# Designing a minibinder against a DUF4847 protein

The target is the DUF4847 domain-containing protein from Bacteroides coprosuis.

Target sequence: MKRLLNYIPLFLIVAALTSCNDTDDVSAIFTKENKKMTLIFEDRGKETKPFDVWEGNEELKKKSIELRDKEGNYTFTFDGLEEDGWISGNFEGKIVNTKLYGTWSADGKSNAMSIKVNRTDGPRETDPLAIEFFNSFPNIYKYVGDTRSISLYYKFGQIKHRYIGFINIGKKK

Starting binder sequence: MPPPTREELRELLRRLYRDYKARMRAMGFSDSDALFLVRVDFSALRREYPAAELTDDDIEAVQ

Co-folded model of the target and the binder:
């Protein structure tokens, strides 16, 4: 029924709240293609929407999006070896100015994930979105998604409802 | 209620994509940001309703 489909807030709630497990292989999700951030989002259970790190400042937001759209920015590569649904390995990538290198692991059964930044190169970030990414990336604790798009949830104390969205931007060399 | 069919889920995804596009444009973001959001919903719907057998063709048809 068309009215029932229009009124399916239950689908959105179910999609946002309960489906954390992926059917795809964790190695295929993370290691086949390079990843590029879309935005940071809030998922408060009823809907997901962009996190307003700019606090309503439209000029800062426009600048952040221009920086995001530059080739090579917010681009990450994950490498690793899977054993029994668990994967661990190295990552590297660049936000806007700062390059990050480190280790990561993920459990394909529970979607639990951790990231450890071992080294940074280049200037500190000054753009609000880049600063939020830099501060949030080491606090990622779970992933949701498939081989085409991934949501990496991060936490700051009791705040656990924000995630970084990633899309694929081509196969690794 | 009976579980949704593949065709009902495709129609839902079309409506979500239109709504996400309008919301993203109003906030100064792009259609590609809306596409990411509808792909998140697609992945969740595929997991929740495996009997509908959603595939990449279904999300491509929404675009």
């Amino acid at each position: 029924m068309k009215r029932l489909l229009n009124y399916i807030p239950l689908f959105l709630i179910v999609a946002a709240l309960t489906s954390c497990n992926d059917t795809d292989d964790v190695s295929a999700i993370f290691t086949k293609e390079n990843k590029k951030m879309t935005l940071i989002f809030e998922d408060r259970g009823k809907e997901t929407k962009p996190f307003d790190v700019w606090e309503g400042n439209e000029e800062l937001k426009k600048k952040s999006i221009e920086l995001r759209d530059k080739e090579g920015n917010y681009t990450f590569t994950f490498d690793g070896l899977e054993e029994d649904g668990w994967i661990s390995g190295n990552f590297e990538g660049k936000i806007v100015n700062t390059k990050l290198y480190g280790t990561w692991s993920a459990d394909g059964k529970s979607n639990a994930m951790s990231i450890k930044v071992n080294r940074t190169d280049g200037p500190r970030e000054t753009d609000p979105l880049a600063i939020e990414f830099f501060n949030s990336f080491p606090n990622i604790y779970k992933y949701v998604g498939d081989t085409r798009s991934i949501s990496l949830y991060y936490k700051f104390g009791q705040i656990k409802h924000r995630y970084i969205g990633f899309i694929n931007i081509g196969k690794k060399k | 209620m009976p579980p949704p069919t593949r065709e009902e889920l495709r129609e839902l995804l079309r409506r979500l994509y239109r709504d996400y596009k309008a919301r993203m444009r109003a906030m100064g973001f792009s259609d590609s940001d809306a596409l990411f959001l509808v792909r998140v919903d697609f992945s969740a719907l595929r997991r929740e309703y495996p009997a509908a057998e959603l595939t990449d063709d279904d999300i491509e048809a929404v675009q």

Every structure and every effect on binding described here is computed rather than measured, and reflects how a predictive model judges the interface.

## The first helix and the loop beyond it

Is it worth changing the binder's leucine 16 to methionine and phenylalanine 29 to isoleucine? Probably not; binding is predicted to fall sharply. In the starting design, Leu16 on the first helix has no lasting target contact, while Phe29 in the following loop nestles among the target's Leu39, Pro50, Trp54, Lys61 and Ile65. The variant cannot be placed reliably on the target. Isoleucine may fill that largely hydrophobic pocket poorly, though either edit could contribute.

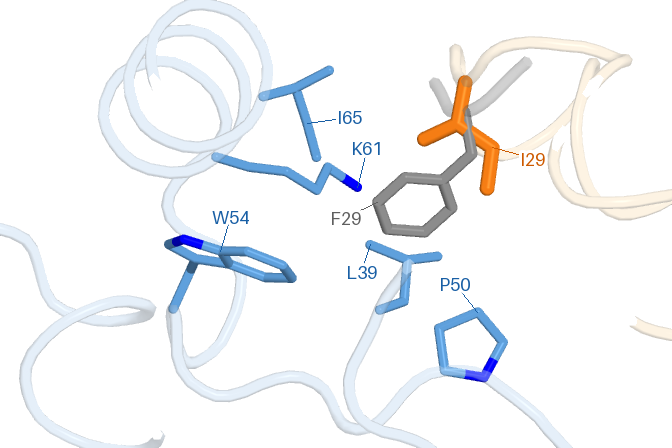
Phenylalanine 29 to isoleucine, overlaid on the earlier pose, with the old side chain gray, the new one orange and target Leu39, Pro50, Trp54, Lys61 and Ile65 blue. Dashes in these pictures mark polar contacts in a single prediction; only those that persist from model to model count as bonds in the text.

With glutamate 11 to leucine and arginine 15 to alanine, both on the first helix, is the binder tighter or looser than the current lead, still the starting design? Looser, by prediction. Leu11 finds the target's Leu4, where glutamate has no regular partner, but Ala15 gives up arginine's faint touch on target Leu5. Farther away, binder Arg39 stops packing against target Arg148, and binder Arg47 loses its hydrogen bond to the backbone of target Ser19. The new hydrophobic contact apparently does not repay these losses.

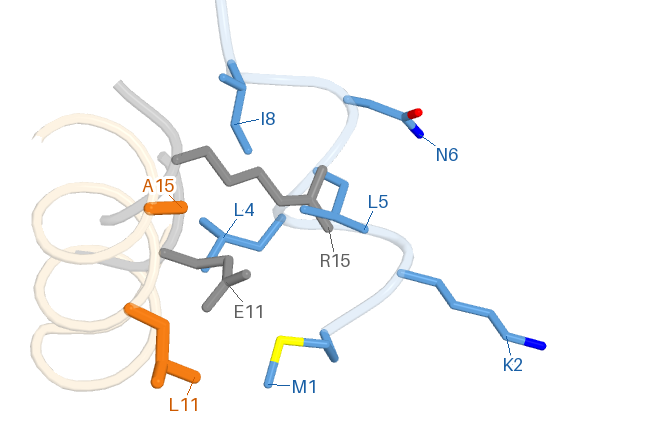
Glutamate 11 to leucine and arginine 15 to alanine, near target Met1, Leu4, Leu5 and Ile8.

## The second helix and its neighbours

Does a variant with aspartate 33 to tyrosine and phenylalanine 36 to isoleucine retain less affinity than the current lead? Yes, it is predicted to retain far less. On the binder's second helix, Asp33 rests against target Leu39 and forms a salt bridge with target Arg68. Binder Phe36 lies across the target's strands, touching Thr38, Phe41, Ser149, Tyr163, Gly165 and Ile167. No dependable pose emerges for the variant, plausibly because a charge pair and a broad ring vanish together.

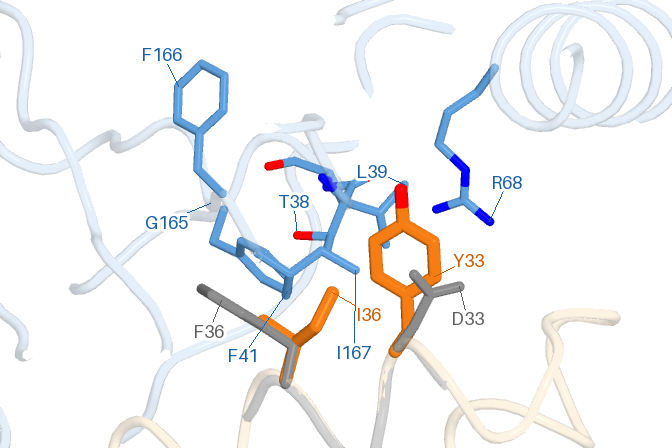
Aspartate 33 to tyrosine and phenylalanine 36 to isoleucine, overlaid on the earlier pose beside target Thr38, Leu39, Phe41, Arg68 and Ile167.

Could aspartate 33 to glycine, with aspartate 56 to glutamate, cost the binder some of its grip? Yes, the modelled grip loosens greatly, and the binder's placement becomes uncertain. In the current lead, Asp56 on the third helix pairs with target Arg148, and glutamate at least keeps that negative charge. Glycine offers nothing to target Arg68 and tends to destabilize helices, making it the likelier, though unproven, cause.

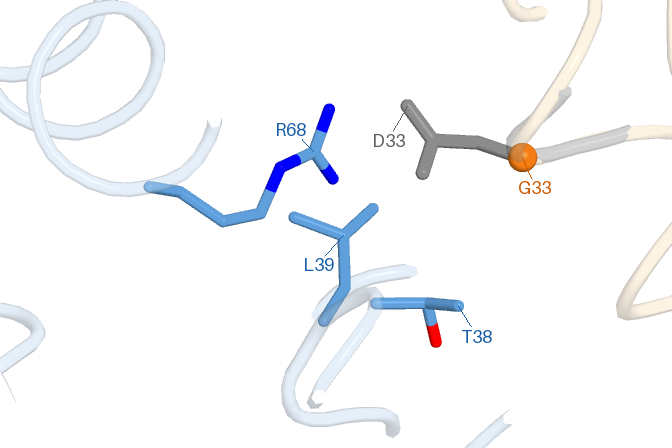
Aspartate 33 to glycine, overlaid on the earlier pose beside target Thr38, Leu39 and Arg68.

Is glutamate 48 to asparagine expected to increase the binder's affinity? Yes, an increase is expected. Glu48, on the second helix, only grazes the target's Val14 and Thr18, and Asn48 has no persistent contact. Binder Arg46 even loses its salt bridge to target Asp146, and binder Arg47 its bond to the backbone of target Ser19, so the contacts do not explain the gain. This variant becomes the current lead.

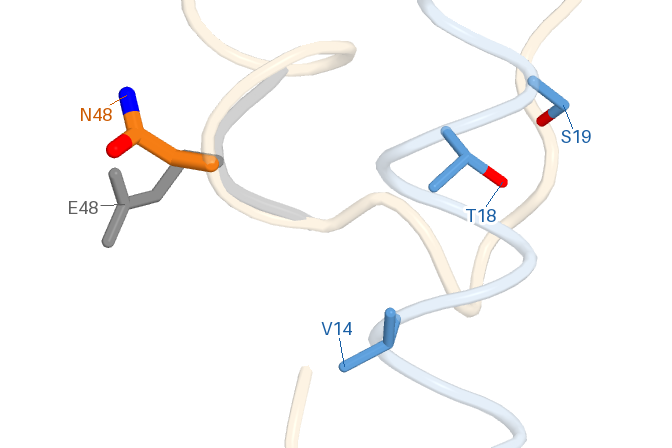
Glutamate 48 to asparagine, near target Val14, Thr18 and Ser19.

Would methionine 27 to phenylalanine, together with aspartate 33 to glutamate, be worthwhile? Probably not; a large drop in binding is predicted. At the end of the first helix, Phe27 keeps methionine's contact with target Pro50 and its backbone hydrogen bond to target Lys61, and also reaches the target's Lys49. Glu33 still pairs with target Arg68 but leaves target Leu39, while binder Phe36 slips off target Phe166 and Ile167. The larger side chains may disturb the fit, even with the salt bridge intact.

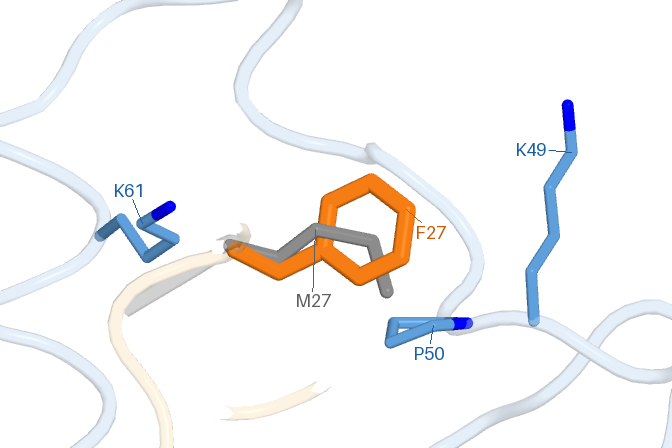
Methionine 27 to phenylalanine, with the old binder overlaid on the new pose, beside target Lys49, Pro50 and Lys61.

Do aspartate 33 to serine and arginine 47 to glycine make a tighter or a looser binder than the current lead? Much looser, the prediction says, with no trustworthy pose. Binder Arg47 only brushes target Gly145 in this lead, so suspicion falls on serine, which cannot replace the salt bridge to target Arg68. Glycine may also weaken the second helix.

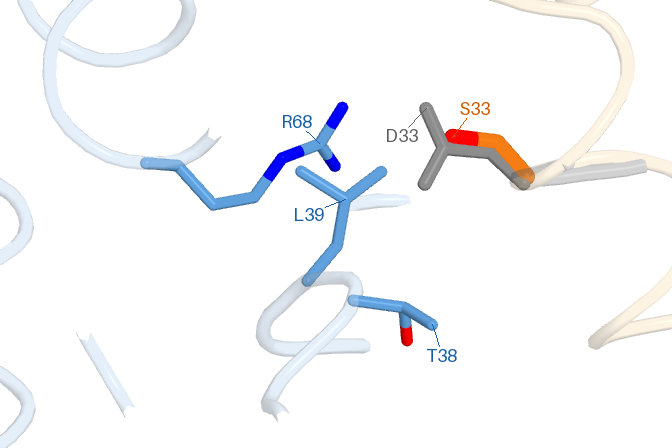
Aspartate 33 to serine, overlaid on the earlier pose beside target Thr38, Leu39 and Arg68.

Does the methionine 27 to histidine variant hold less affinity than the current lead? Yes, its computed affinity is far lower. The backbone hydrogen bond to target Lys61 survives, but the packing against target Pro50 disappears. Since this edit stands alone, it suggests that methionine's flexible, nonpolar chain suits this spot better than a rigid, more polar ring.

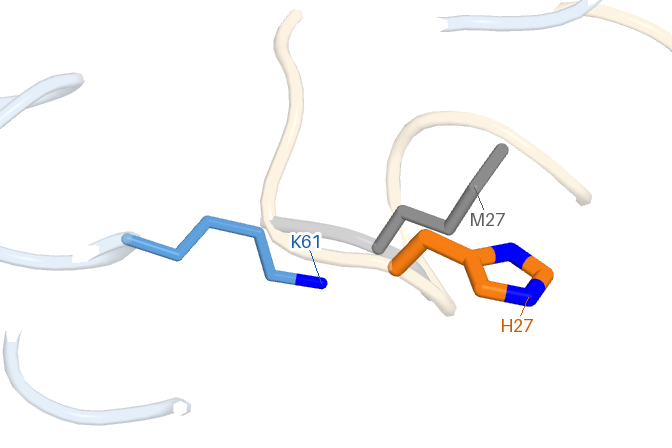
Methionine 27 to histidine, with the old binder overlaid on the new pose, beside target Lys61.

Could phenylalanine 29 to tyrosine and phenylalanine 36 to methionine weaken the binder's grip? Yes, it is predicted to weaken a great deal. Tyr29 keeps the same pocket neighbours as phenylalanine. Met36 still meets the target's Thr38, Phe41, Ser149 and Gly165, but misses its Tyr163, Phe166 and Ile167. That smaller footprint points toward position 36, although a cost from burying tyrosine's hydroxyl cannot be excluded.

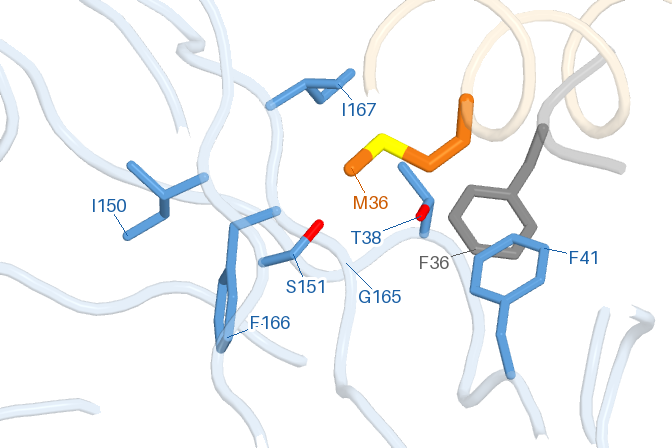
Phenylalanine 36 to methionine, near target Thr38, Phe41, Gly165, Phe166 and Ile167.

Should aspartate 41 to serine, with serine 43 to isoleucine, raise the binder's affinity? Yes, a rise is expected. Position 41 has no stable target contact either way. Nearby on the second helix, Ile43 trades serine's hydrogen bond with target Asp146 for packing against the target's Gly145 and Asp146. Covering that strand may be worth more than a hydrogen bond that water can also supply, but neither edit is tested alone. Both join Asn48 in the current lead.

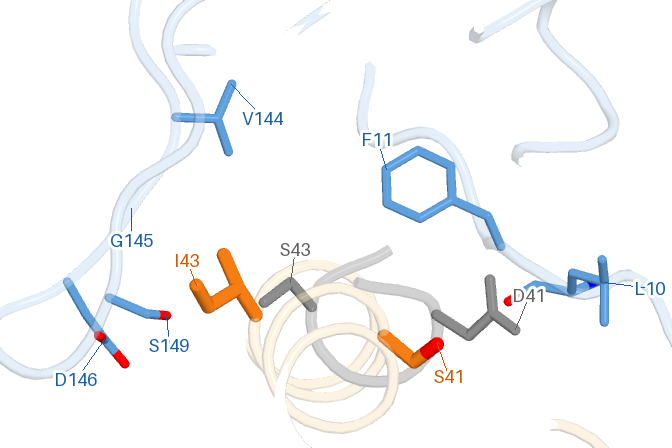
Aspartate 41 to serine and serine 43 to isoleucine, near target Phe11, Val144, Gly145 and Asp146.

Is leucine 45 to aspartate worth making? Probably not; predicted binding falls steeply. Leu45, on the second helix, leans on target Leu12. With aspartate the pose shifts, so that Asp45 meets target Phe11 and binder Tyr49 meets target Tyr7. A negative charge is likely a poor match for this greasy stretch of the target.

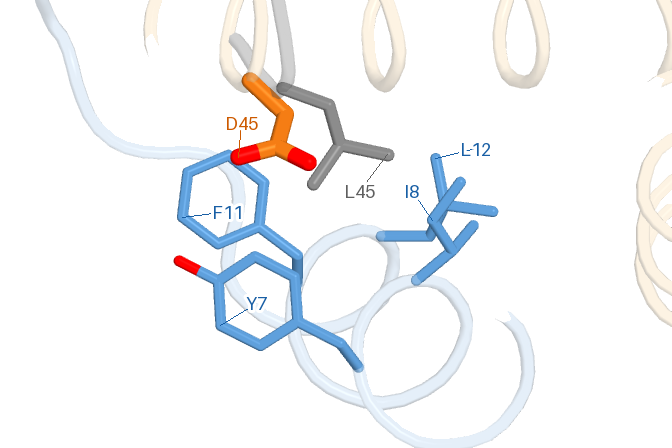
Leucine 45 to aspartate, near target Tyr7, Ile8, Phe11 and Leu12.

Is a variant with arginine 39 to lysine and alanine 44 to asparagine tighter or looser than the current lead? Far looser, as modelled, and without a credible pose. In the lead, binder Arg39 lies against target Arg148 despite their like charges, and binder Ala44 skims the target's Leu12 and Val14. Arginines can stack their flat ends in a way lysine cannot, and asparagine is more polar and less helix-friendly than alanine. Either difference could matter.

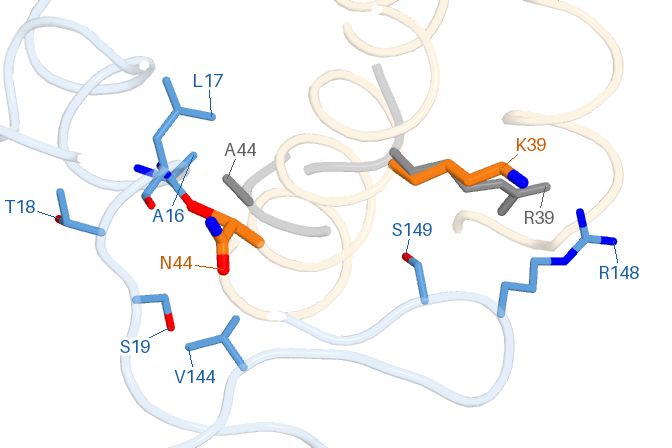
Arginine 39 to lysine and alanine 44 to asparagine, near target Ala16, Leu17, Val144 and Arg148.

Does the arginine 47 to lysine variant retain less affinity than the current lead? No, it is predicted to retain about the same. Binder Arg47 now touches and hydrogen-bonds to target Ser19, whereas Lys47 rests against target Asn21. This target loop seems to accept either long, positive side chain, and the lead keeps arginine.

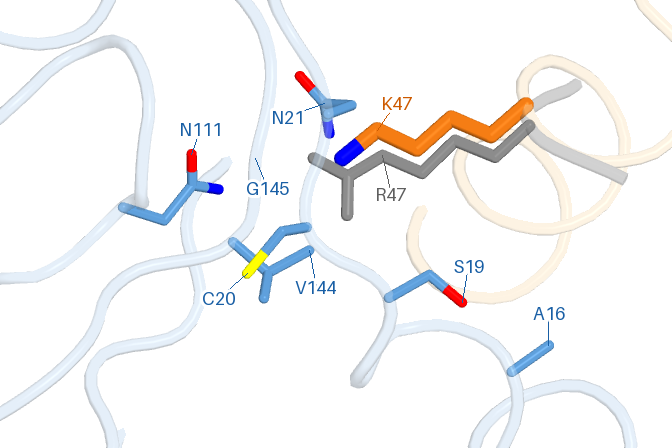
Arginine 47 to lysine, near target Ser19, Cys20, Asn21 and Gly145.

## The loop pocket and the charged contacts

Might phenylalanine 29 to leucine cost the binder some grip? Yes, the computed grip loosens. Leu29 reaches the target's Leu39 and Ile65 but no longer its Pro50, Trp54 or Lys61, and binder Asp33 loses contact with target Leu39. This single edit suggests that being hydrophobic is not enough here, and that the pocket needs the breadth of a ring.

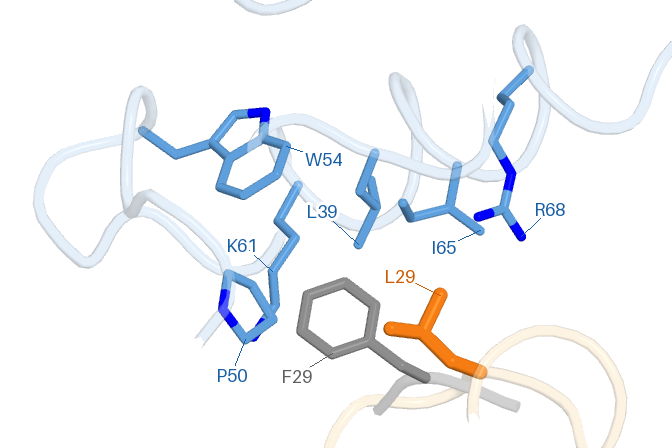
Phenylalanine 29 to leucine, among target Leu39, Pro50, Trp54, Lys61 and Ile65.

Are aspartate 33 to lysine and arginine 47 to threonine expected to increase affinity? No; a large decrease is expected, and no reliable pose is found. Lysine would put a positive charge beside target Arg68, turning attraction into repulsion, while threonine may be too short to reach target Ser19. The charge reversal is a plausible cause, but the effects cannot be separated.

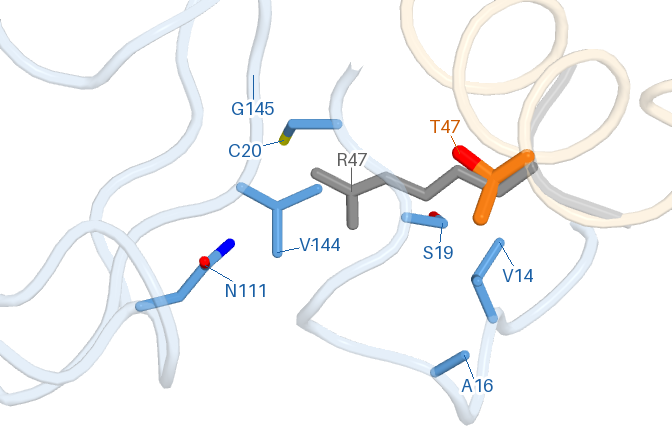
Arginine 47 to threonine, overlaid on the earlier pose beside target Ser19, Cys20, Val144 and Gly145.

Is it worth changing serine 41 to alanine and aspartate 56 to glutamate? Probably, yes. A gain in binding is predicted. Ala41, like serine, has no settled target contact, and Glu56 stays against target Arg148 but loses aspartate's salt bridge. Elsewhere, binder Glu8 picks up target Met1, and binder Leu16 picks up target Leu10. Alanine may steady the second helix, but the contacts at the edited positions do not account for the gain. Both edits are kept.

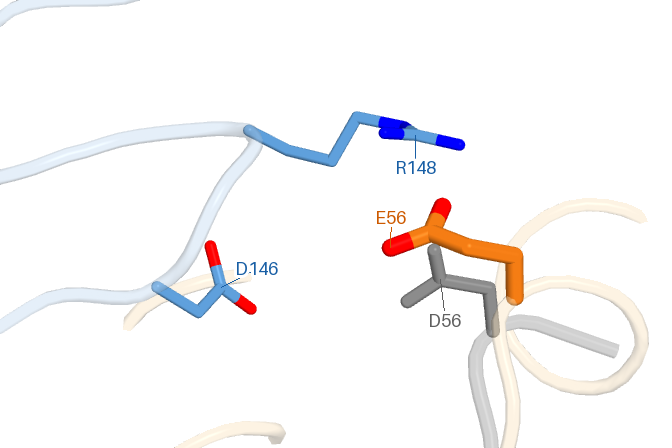
Aspartate 56 to glutamate, beside target Asp146 and Arg148.

## The interface as a whole

The best design carries aspartate 41 to alanine, serine 43 to isoleucine, glutamate 48 to asparagine and aspartate 56 to glutamate. It is predicted to bind far better than the starting design, with a confidently modelled interface.

Final binder sequence: MPPPTREELRELLRRLYRDYKARMRAMGFSDSDALFLVRVAFIALRRNYPAAELTEDDIEAVQ

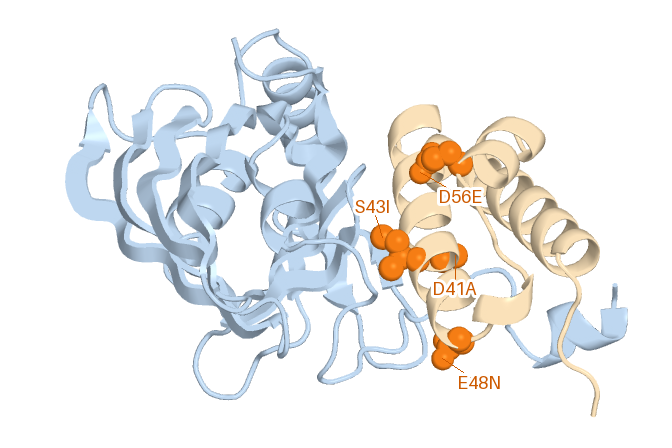
The whole final complex, with the target pale blue, the binder pale orange and the side chains that differ from the start as orange spheres.

The predictions favor a binder that keeps Phe29 in the pocket by target Trp54, Phe36 across the target's strands, and Met27 against target Pro50. They also favor the short, acidic Asp33 facing target Arg68: every variant replacing it fares far worse, although each carries a second edit. Along the binder's second helix, they support keeping Arg39, a small Ala44 and a hydrophobic Leu45, with either arginine or lysine at position 47.

The predicted gains come from around these anchors, with a neutral Asn48, a nonpolar Ile43 introduced alongside the loss of Asp41, and Ala41 paired with Glu56. The edits to avoid, by the same predictions, are those that shrink the aromatic anchors, put a ring at position 27, disturb Asp33 or bring a negative charge to position 45.